Mutating a nanobody against the PH domain of actin filament-associated protein 1-like 2

The target is the PH domain of Xenopus laevis actin filament-associated protein 1-like 2.

Target sequence: ALETSNYLNVLINSQWKSRYCCIKDGQLHFYQDRNKTKNAAQPVSLIGCDIIPQPTQDHLYSFRILQNGEELATLEAKSSEDMGHWLGLLLLESG

Starting nanobody, numbered sequentially along the chain: DVQLQASGGGSVQAGGSLRLSCVASQNLPRLIVDGWYRQVPGSQRERVALIIFKRINSAGSVEGRFTISRDNAKNSIYLQMNNLKPEDSAVYYCRALHLGDYWGQGTQVTVSS

The predicted pose of the binder on its target:
């Protein structure tokens, strides 16, 4: 089954941080942990966005979310399968 | 580097069928997200159908008429299009997305009334 919430590494202020990421109502939400008590970053609208894989030597499963050419987030999945799972979910939400 | 070769387009009358094929130039570890998109000149490319791992998602306008499938042994993705309508006329592009984002060159589908 496809999970719509799980931990991802998110690039925040030039540092990679683990965040509990959730897709809800066309947005990607970032929480500090699975308890969802505080947003750890501004939610990103997924409608009309572009999802771009950006593998590097140190971050093979990384990808970017862009909207109108503006980068809204850079994320890293935990594995090849996890990356494909998230890319697919995000593409569905982007329309 | 992966190359996708799309084929199977052509001209048909409304109500007809076509089967599009897309062959990858090399084995991908797994084609995790595969899809078909279409584009009418002057419009944005729109999603037609996706395979996400083991699940299929189709646009509402083609639901029940188009079927996407994958044959891993042949490194191929297919789009079976039934009960075609003039509004289905477009260039159809296959896509494979994972560590890279690869697109086929497109194949024209023309449906006449």
């Amino acid at each position: 089954a496809l999970e719509t919430s799980n931990y991802l590494n998110v690039l925040i202020n030039s540092q990679w941080k683990s965040r509990y990421c959730c897709i809800k109502d066309g947005q990607l939400h970032f929480y500090q942990d699975r308890n969802k008590t505080k947003n750890a970053a501004q939610p990103v609208s997924l409608i009309g966005c572009d999802i771009i894989p950006q593998p590097t030597q140190d971050h093979l499963y990384s990808f970017r979310i862009l909207q109108n050419g503006e980068e809204l987030a850079t994320l890293e999945a935990k594995s090849s399968e996890d990356m494909g799972h998230w890319l697919g979910l995000l593409l569905l939400e982007s329309g | 580097d992966v190359q996708l070769q799309a084929s199977g387009g052509g001209s048909v009358q409304a109500g007809g069928s076509l089967r599009l094929s897309c062959v990858a130039s090399q084995n991908l570890p797994r084609l995790i997200v595969d899809g078909w998109y279409r584009q009418v000149p002057g419009s944005q490319r729109e999603r037609v159908a996706l395979i996400i791992f083991k699940r299929i998602n189709s646009a509402g306008s083609v639901e029940g008429r188009f079927t996407i499938s994958r044959d891993n042994a042949k490194n191929s993705i297919y789009l079976q299009m039934n009960n075609l309508k003039p509004e289905d006329s477009a260039v159809y592009y296959c896509r494979a997305l994972h560590l890279g984002d690869y697109w086929g060159q497109g194949t024209q589908v023309t449906v006449s009334s």

Nothing here is measured in an experiment: all structures and binding effects are computational predictions.

Round 1. Could you check whether the binder mutation L97R gives the target a stronger partner than the starting design?

Result: No, the predicted partner is much weaker. Leu97, in the binder's CDR3 loop, rests against the target's Pro53 and the helix residues Leu87 and Leu91. With arginine there, the model finds no reliable bound arrangement. A long, charged side chain probably suits this nonpolar patch poorly, since burying a charge means stripping away its water.

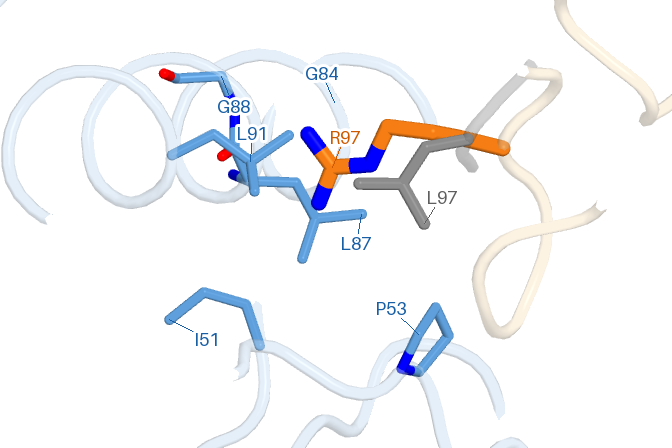
L97R laid onto the earlier pose, with the old side chain gray, the new one orange, and target residues including Pro53, Leu87 and Leu91 blue. These views use one predicted model apiece and draw its polar contacts as dashes; the description keeps to bonds found in a majority of the models.

Round 2. How would L97S change the interaction with the target?

Result: It is predicted to weaken it greatly. Serine is small and polar, a poor substitute for leucine against target Pro53, Leu87 and Leu91, and the binder can no longer be placed with confidence. Together with the arginine result, this suggests that position 97 needs a hydrophobic side chain.

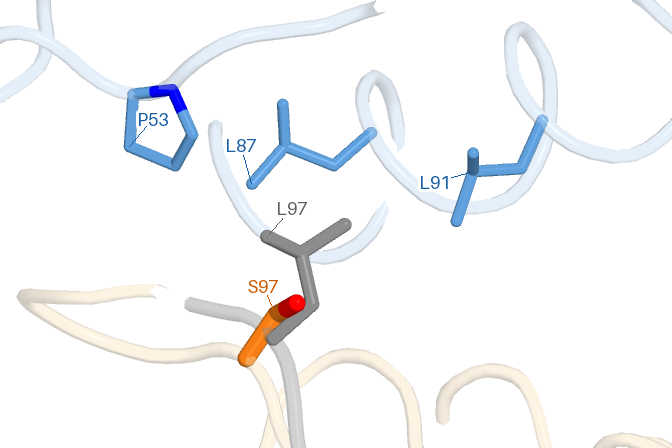
L97S laid onto the earlier pose, beside target Pro53, Leu87 and Leu91.

Round 3. If L99A were the only difference from the running best, would binding remain the same?

Result: No, computed binding would fall sharply. The binder's Leu99, also in CDR3, nestles against target Leu60, Tyr61 and Met83. Alanine keeps only a methyl group, likely too short to cover that hydrophobic surface, and the variant has no dependable pose.

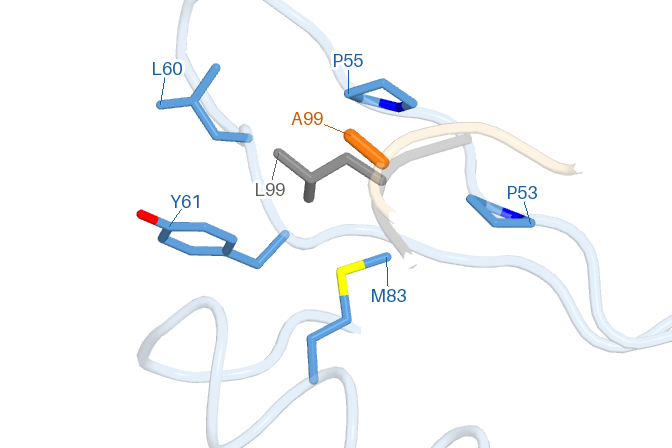
L99A, with target residues including Leu60, Tyr61 and Met83.

Round 4. Would you classify binding after R55F+L99E as increased, decreased or unchanged?

Result: Greatly decreased, by prediction. Before the change, the binder's CDR2 residue Arg55 lies against target Leu2, while its Leu99 covers target Leu60, Tyr61 and Met83. Afterward, no trustworthy complex emerges. A carboxylate on that nonpolar patch is a plausible cause, but its effect cannot be separated from that of the new phenylalanine.

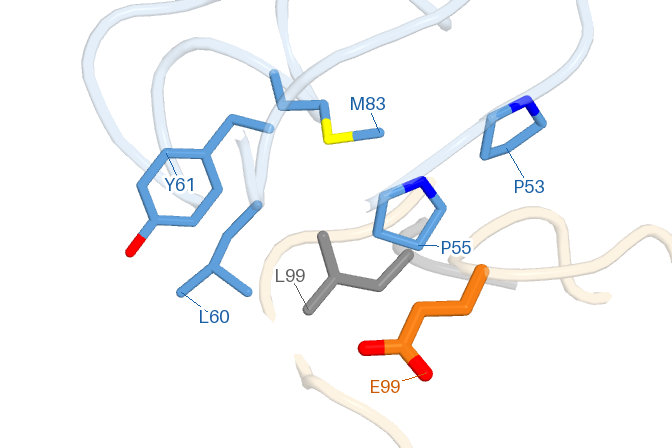
L99E, with target Pro53, Pro55, Leu60, Tyr61 and Met83.

Round 5. Does V33F give the target a stronger partner than the running best?

Result: No, a far weaker one is predicted. Val33, in the binder's CDR1, grazes the target helix at Gly84, Gly88 and Leu91. Glycines let a partner come close to a helix backbone, so there may be no room for an aromatic ring. The variant's placement is too uncertain to confirm a clash.

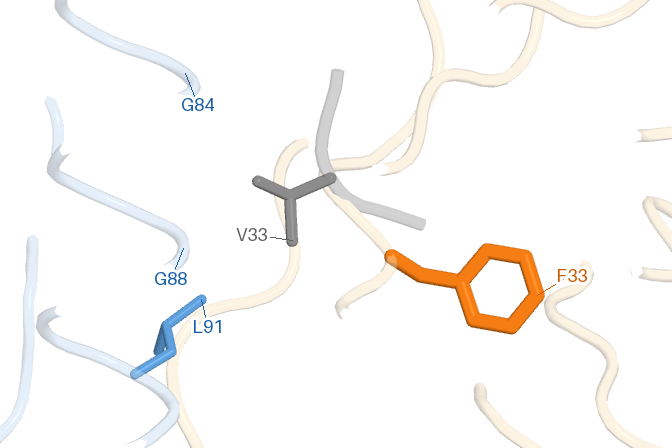
V33F, with target Gly84, Gly88 and Leu91.

Round 6. What would R95Y do to the interaction?

Result: It would weaken the modelled interaction severely. In the starting design, CDR3 residue Arg95 only brushes target Ile51 and Leu91, yet tyrosine leaves the binder without a convincing pose. Such light contacts do not explain so large a loss, though arginine's charge or flexibility may matter.

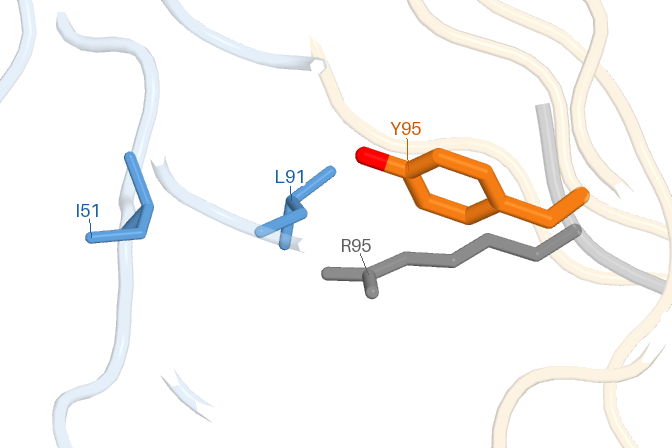
R95Y, with target Ile51 and Leu91.

Round 7. With D101S as the only difference from the running best, would binding stay the same?

Result: Yes, predicted binding is about the same. Aspartate and serine at this CDR3 position both just skim target Pro53. Elsewhere, binder Arg47 gains a hydrogen bond to target Ser94, and binder Phe53 settles on target Gly88 and Leu92. In exchange, binder Arg55 and Asn57 lose their packing on target Leu2 and Leu92, respectively, and binder His98 loses its hydrogen bond to the backbone of target Ser80. These shifts may cancel out. The starting design remains the running best.

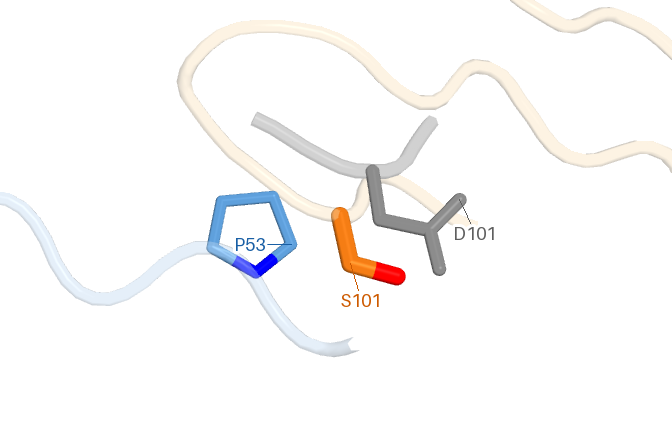
D101S, with target Pro53.

Round 8. Does N57R leave binding increased, decreased or unchanged?

Result: Increased, in the prediction. Both asparagine and arginine at this CDR2 position lie against target Leu92, though arginine's longer hydrocarbon stem may suit a leucine better. Around it, binder Val33 now presses on target Leu91, binder Phe53 meets target Gly88, and the framework residue Arg47 hydrogen-bonds to target Ser94. Packing is lost between binder Arg55 and target Leu2, and between binder His98 and target Ser80. The gain may reflect this broader resettling. N57R is carried forward in the running best.

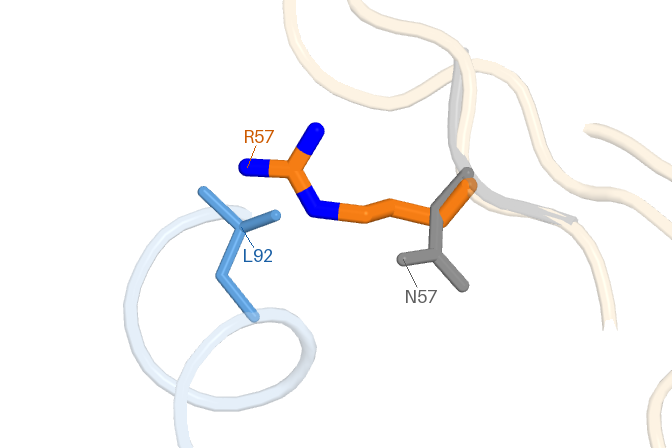
N57R beside target Leu92, with the old binder laid onto the new pose.

Round 9. Could you check whether H98N makes a stronger partner than the running best?

Result: No, the computed partner is roughly equivalent. In the running best, CDR3 residue His98 lightly touches target Pro53, Ser80, Met83 and Leu87. Asparagine stays near all but Ser80. The ring seems to add little that a smaller polar group cannot supply. The running best keeps His98.

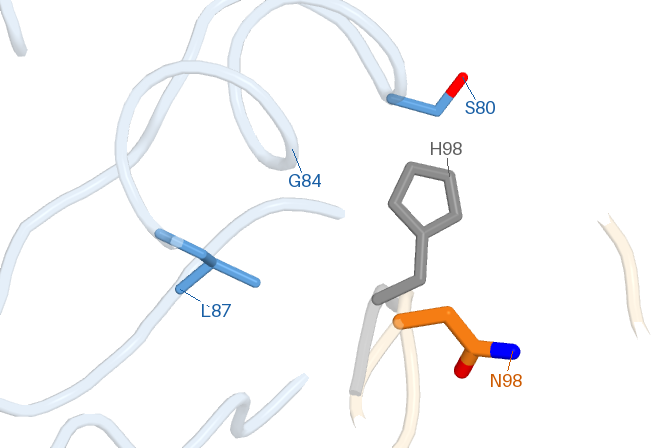
H98N, with target Ser80, Gly84 and Leu87.

Round 10. How would D101F alter the interaction with the target?

Result: It is expected to weaken it. Binder Asp101 sits against target Pro53 in the running best, whereas the phenylalanine variant has no well-defined bound position. Since serine is tolerated in the starting design, bulk or hydrophobicity is a likelier problem than the missing charge.

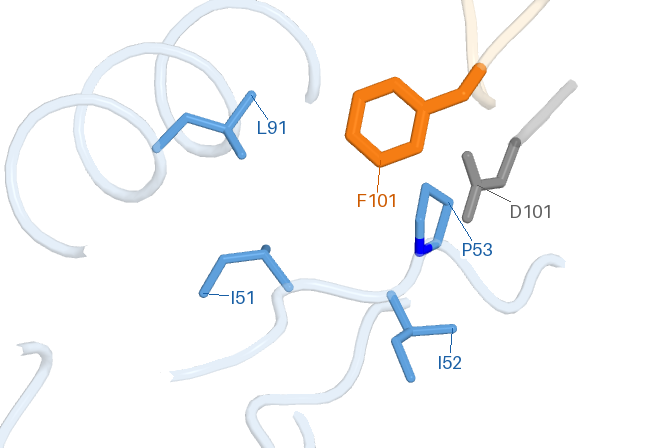
D101F, with target Ile51, Ile52, Pro53 and Leu91.

Round 11. If R95N+G100V were all that differed from the running best, would binding remain the same?

Result: No, predicted binding would drop steeply. In the running best, binder Arg95 forms a salt bridge with Asp50 on a target strand and a hydrogen bond to the backbone of neighboring Ile51. Binder Gly100, also in CDR3, grazes target Pro53. The double mutant cannot be placed reliably. Short, neutral asparagine cannot replace the salt bridge, and valine may restrict a loop that glycine leaves flexible, so either could contribute.

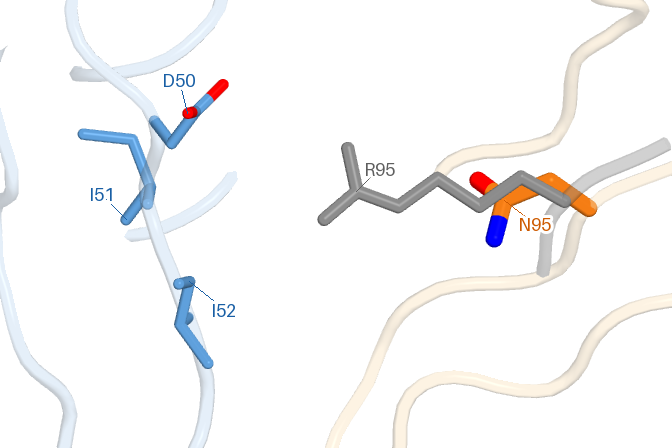
R95N, with target Asp50, Ile51 and Ile52.

Round 12. How would you classify binding with L99G: increased, decreased or unchanged?

Result: Decreased, according to the model. Binder Leu99 fits against target Tyr61, Ser80 and Met83, while glycine keeps only faint contact with the latter two. The salt bridge from binder Arg95 to target Asp50 also disappears, as does the packing of binder Leu97 on target Pro53. Leucine may therefore help position the rest of CDR3 as well as cover its own patch.

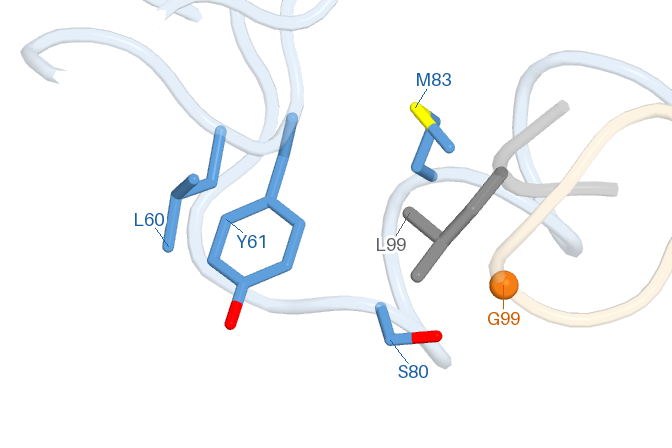
L99G, with target Leu60, Tyr61, Ser80 and Met83.

Round 13. Would R95L+G100N offer the target a stronger partner than the running best?

Result: No, a weaker one is predicted. Binder Leu95 leans on target Pro53, giving up arginine's bonds to target Asp50 and Ile51, and the light contact of binder position 100 moves from target Pro53 to Leu60. The whole pose shifts. Binder Val33 reaches target Leu87, and binder Tyr37 hydrogen-bonds to the backbone of target Ile51 and rests on target Ile52. However, binder Arg47 loses its bond to the backbone of target Leu91, and binder Leu99 no longer packs against target Met83. The new contacts apparently fail to repay the losses, though neither mutation can be blamed alone.

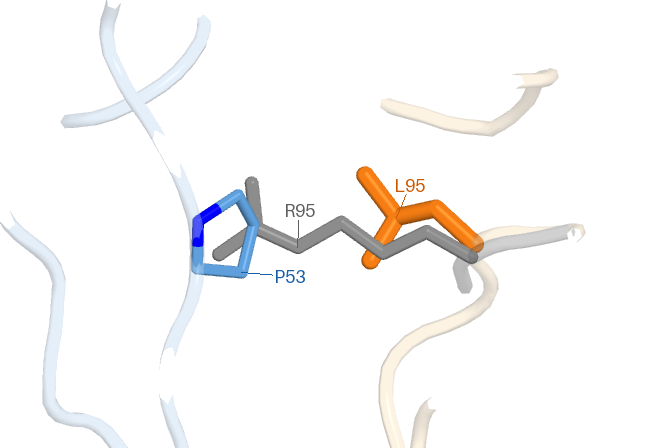
R95L beside target Pro53, with the old binder laid onto the new pose.

Round 14. How would G100R change the interaction?

Result: It would strengthen the computed interaction. Binder Gly100 skims target Pro53, and arginine extends that light touch to target Pro55, while binder Arg47 loses its hydrogen bond to the backbone of target Leu91. These contacts do not explain the gain, although the position evidently has room for a long, flexible side chain. G100R joins N57R in the running best.

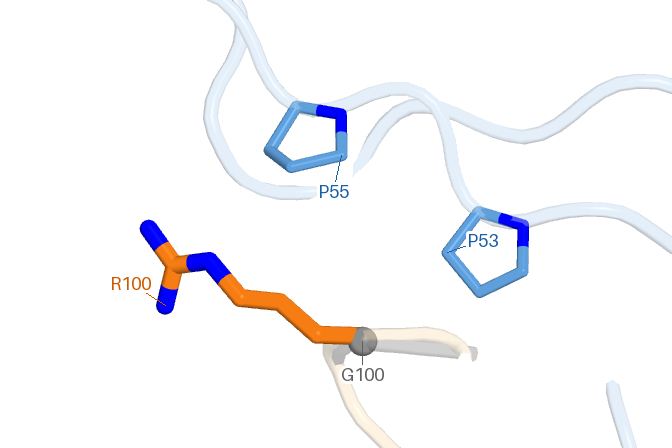
G100R, with target Pro53 and Pro55.

Round 15. Would binding stay the same if V33P were the only change to the running best?

Result: No, a large decrease is predicted. Binder Val33 presses on target Leu91, and with proline no credible pose is found. Proline constrains the backbone and removes a hydrogen-bond donor, so it may distort CDR1. With phenylalanine also faring badly, nonpolar character alone seems insufficient here.

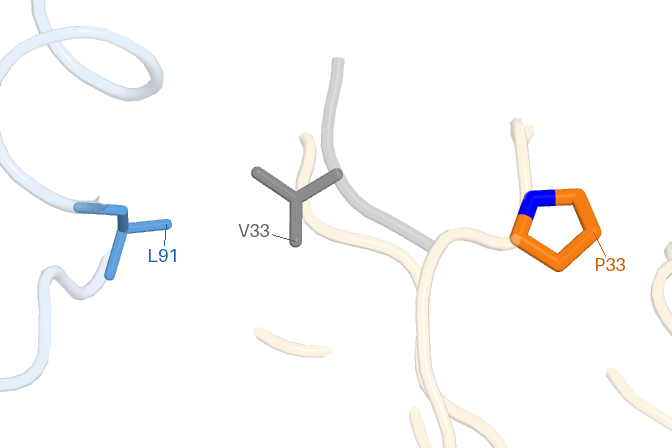
V33P laid onto the earlier pose, beside target Leu91.

Round 16. Is binding increased, decreased or unchanged by I52L?

Result: Greatly decreased, as modelled. The binder's Ile52, in CDR2, covers Gly88, Leu91 and Leu92 on the target helix, while leucine keeps only Gly88 and Leu92. Neighboring binder Phe53 loses its packing on target Gly88 and Leu92, and binder Arg47 moves its hydrogen bond from the backbone of target Cys49 to that of Leu91. Leucine matches isoleucine in size but branches farther from the backbone, so shape is the likely issue, perhaps through displacing Phe53.

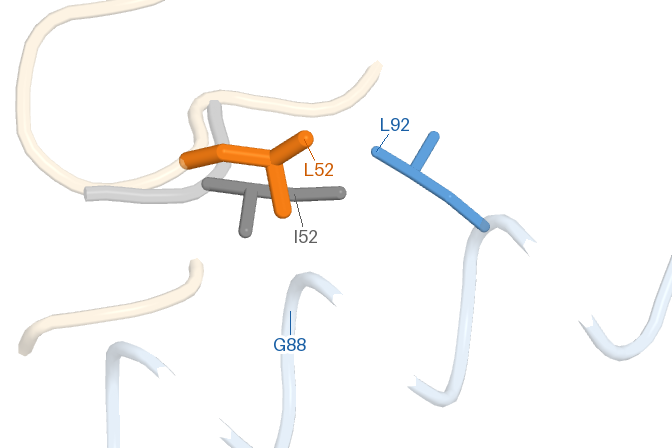
I52L beside target Gly88 and Leu92, with the old binder laid onto the new pose.

Round 17. Could you check whether I52V+L97V gives the target a stronger partner than the running best?

Result: Yes, a stronger partner is predicted. Binder Val52 retains target Gly88 and Leu92 while giving up Leu91, and binder Val97 rests on target Pro53 as leucine did. In CDR1, Leu31 gains contact with target Glu81 and Gly84 as binder Ile32 comes off that glycine. Binder Arg47 trades the backbone of target Cys49 for that of Leu91, and binder Phe53 lets go of target Leu92 but keeps Gly88.

Valine shares isoleucine's branching next to the backbone, which may be what position 52 needs, and the smaller side chains may let the loops settle more snugly. The credit belongs to the pair, and both mutations enter the running best.

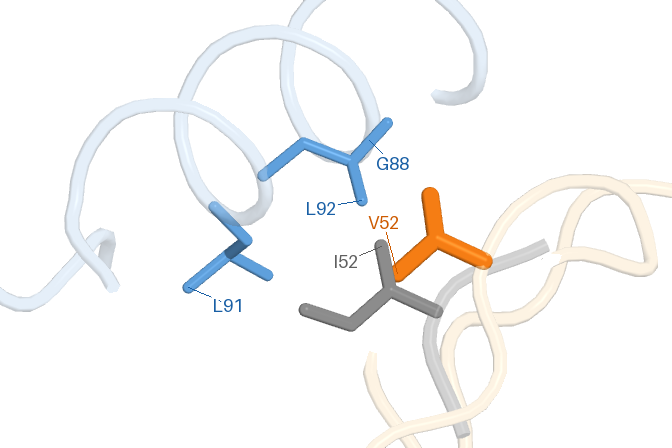
I52V, with target Gly88, Leu91 and Leu92.

Round 18. What effect would L99F have on the interaction?

Result: It is predicted to weaken it greatly. Binder Leu99 spans target Tyr61, Ser80 and Met83, whereas phenylalanine packs only against Tyr61. A broad, flat ring probably cannot follow this surface as leucine does. Since alanine and glycine also fare worse, the site appears to select for size and shape.

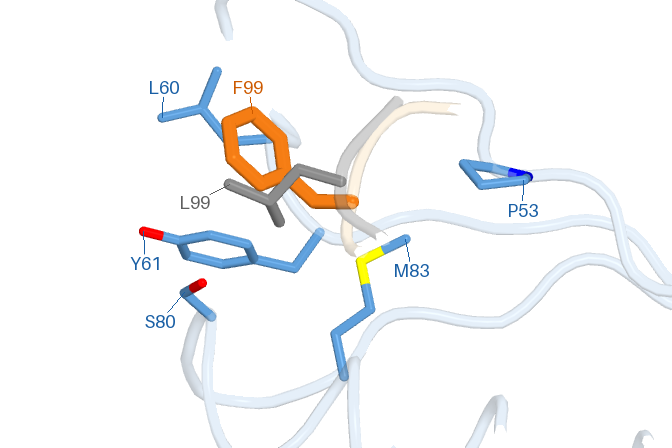
L99F, with target residues including Tyr61, Ser80 and Met83.

Which design is best overall? It carries I52V+N57R+L97V+G100R, has a confidently modelled interface, and is predicted to bind far better than the starting nanobody.

Final sequence: DVQLQASGGGSVQAGGSLRLSCVASQNLPRLIVDGWYRQVPGSQRERVALIVFKRIRSAGSVEGRFTISRDNAKNSIYLQMNNLKPEDSAVYYCRAVHLRDYWGQGTQVTVSS

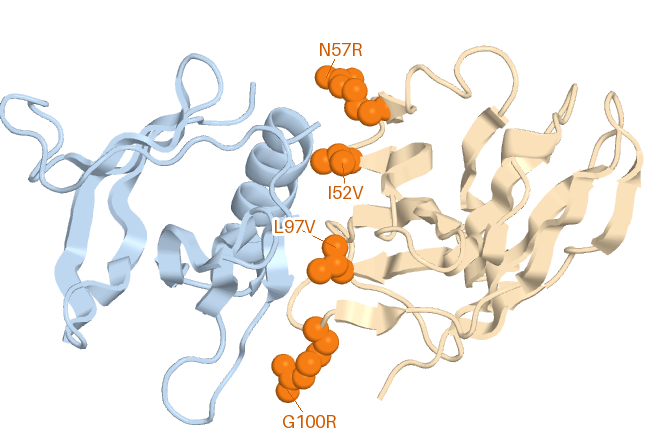
The whole final complex, with the target pale blue, the binder pale orange, and side chains that differ from the start as orange spheres.

What does this target want from a binder? The predictions favor a close, mostly nonpolar fit along the target helix around Gly84, Gly88, Leu91 and Leu92, supplied by the binder's Leu31, Val33, Leu50, Val52 and Phe53. Compact, beta-branched side chains suit binder positions 33 and 52, and arginine suits 57. In CDR3, they favor an aliphatic residue at 97 against target Pro53, leucine at 99 against target Tyr61, Ser80 and Met83, and arginine at 100 beside target Pro55.

Polar contacts frame this modelled core. Binder Arg95 pairs with target Asp50 and the Ile51 backbone, and every variant lacking it fares worse. Binder Arg30 pairs with target Glu81, and binder Arg47 bonds to target Ser94 and the Leu91 backbone, though neither is tested by mutation. Binder positions 98 and 101 tolerate the smaller polar replacements tried.

The predictions argue against polar or charged residues at binder position 97, shrinking or enlarging Leu99, phenylalanine or proline at 33, leucine at 52, and phenylalanine at 101.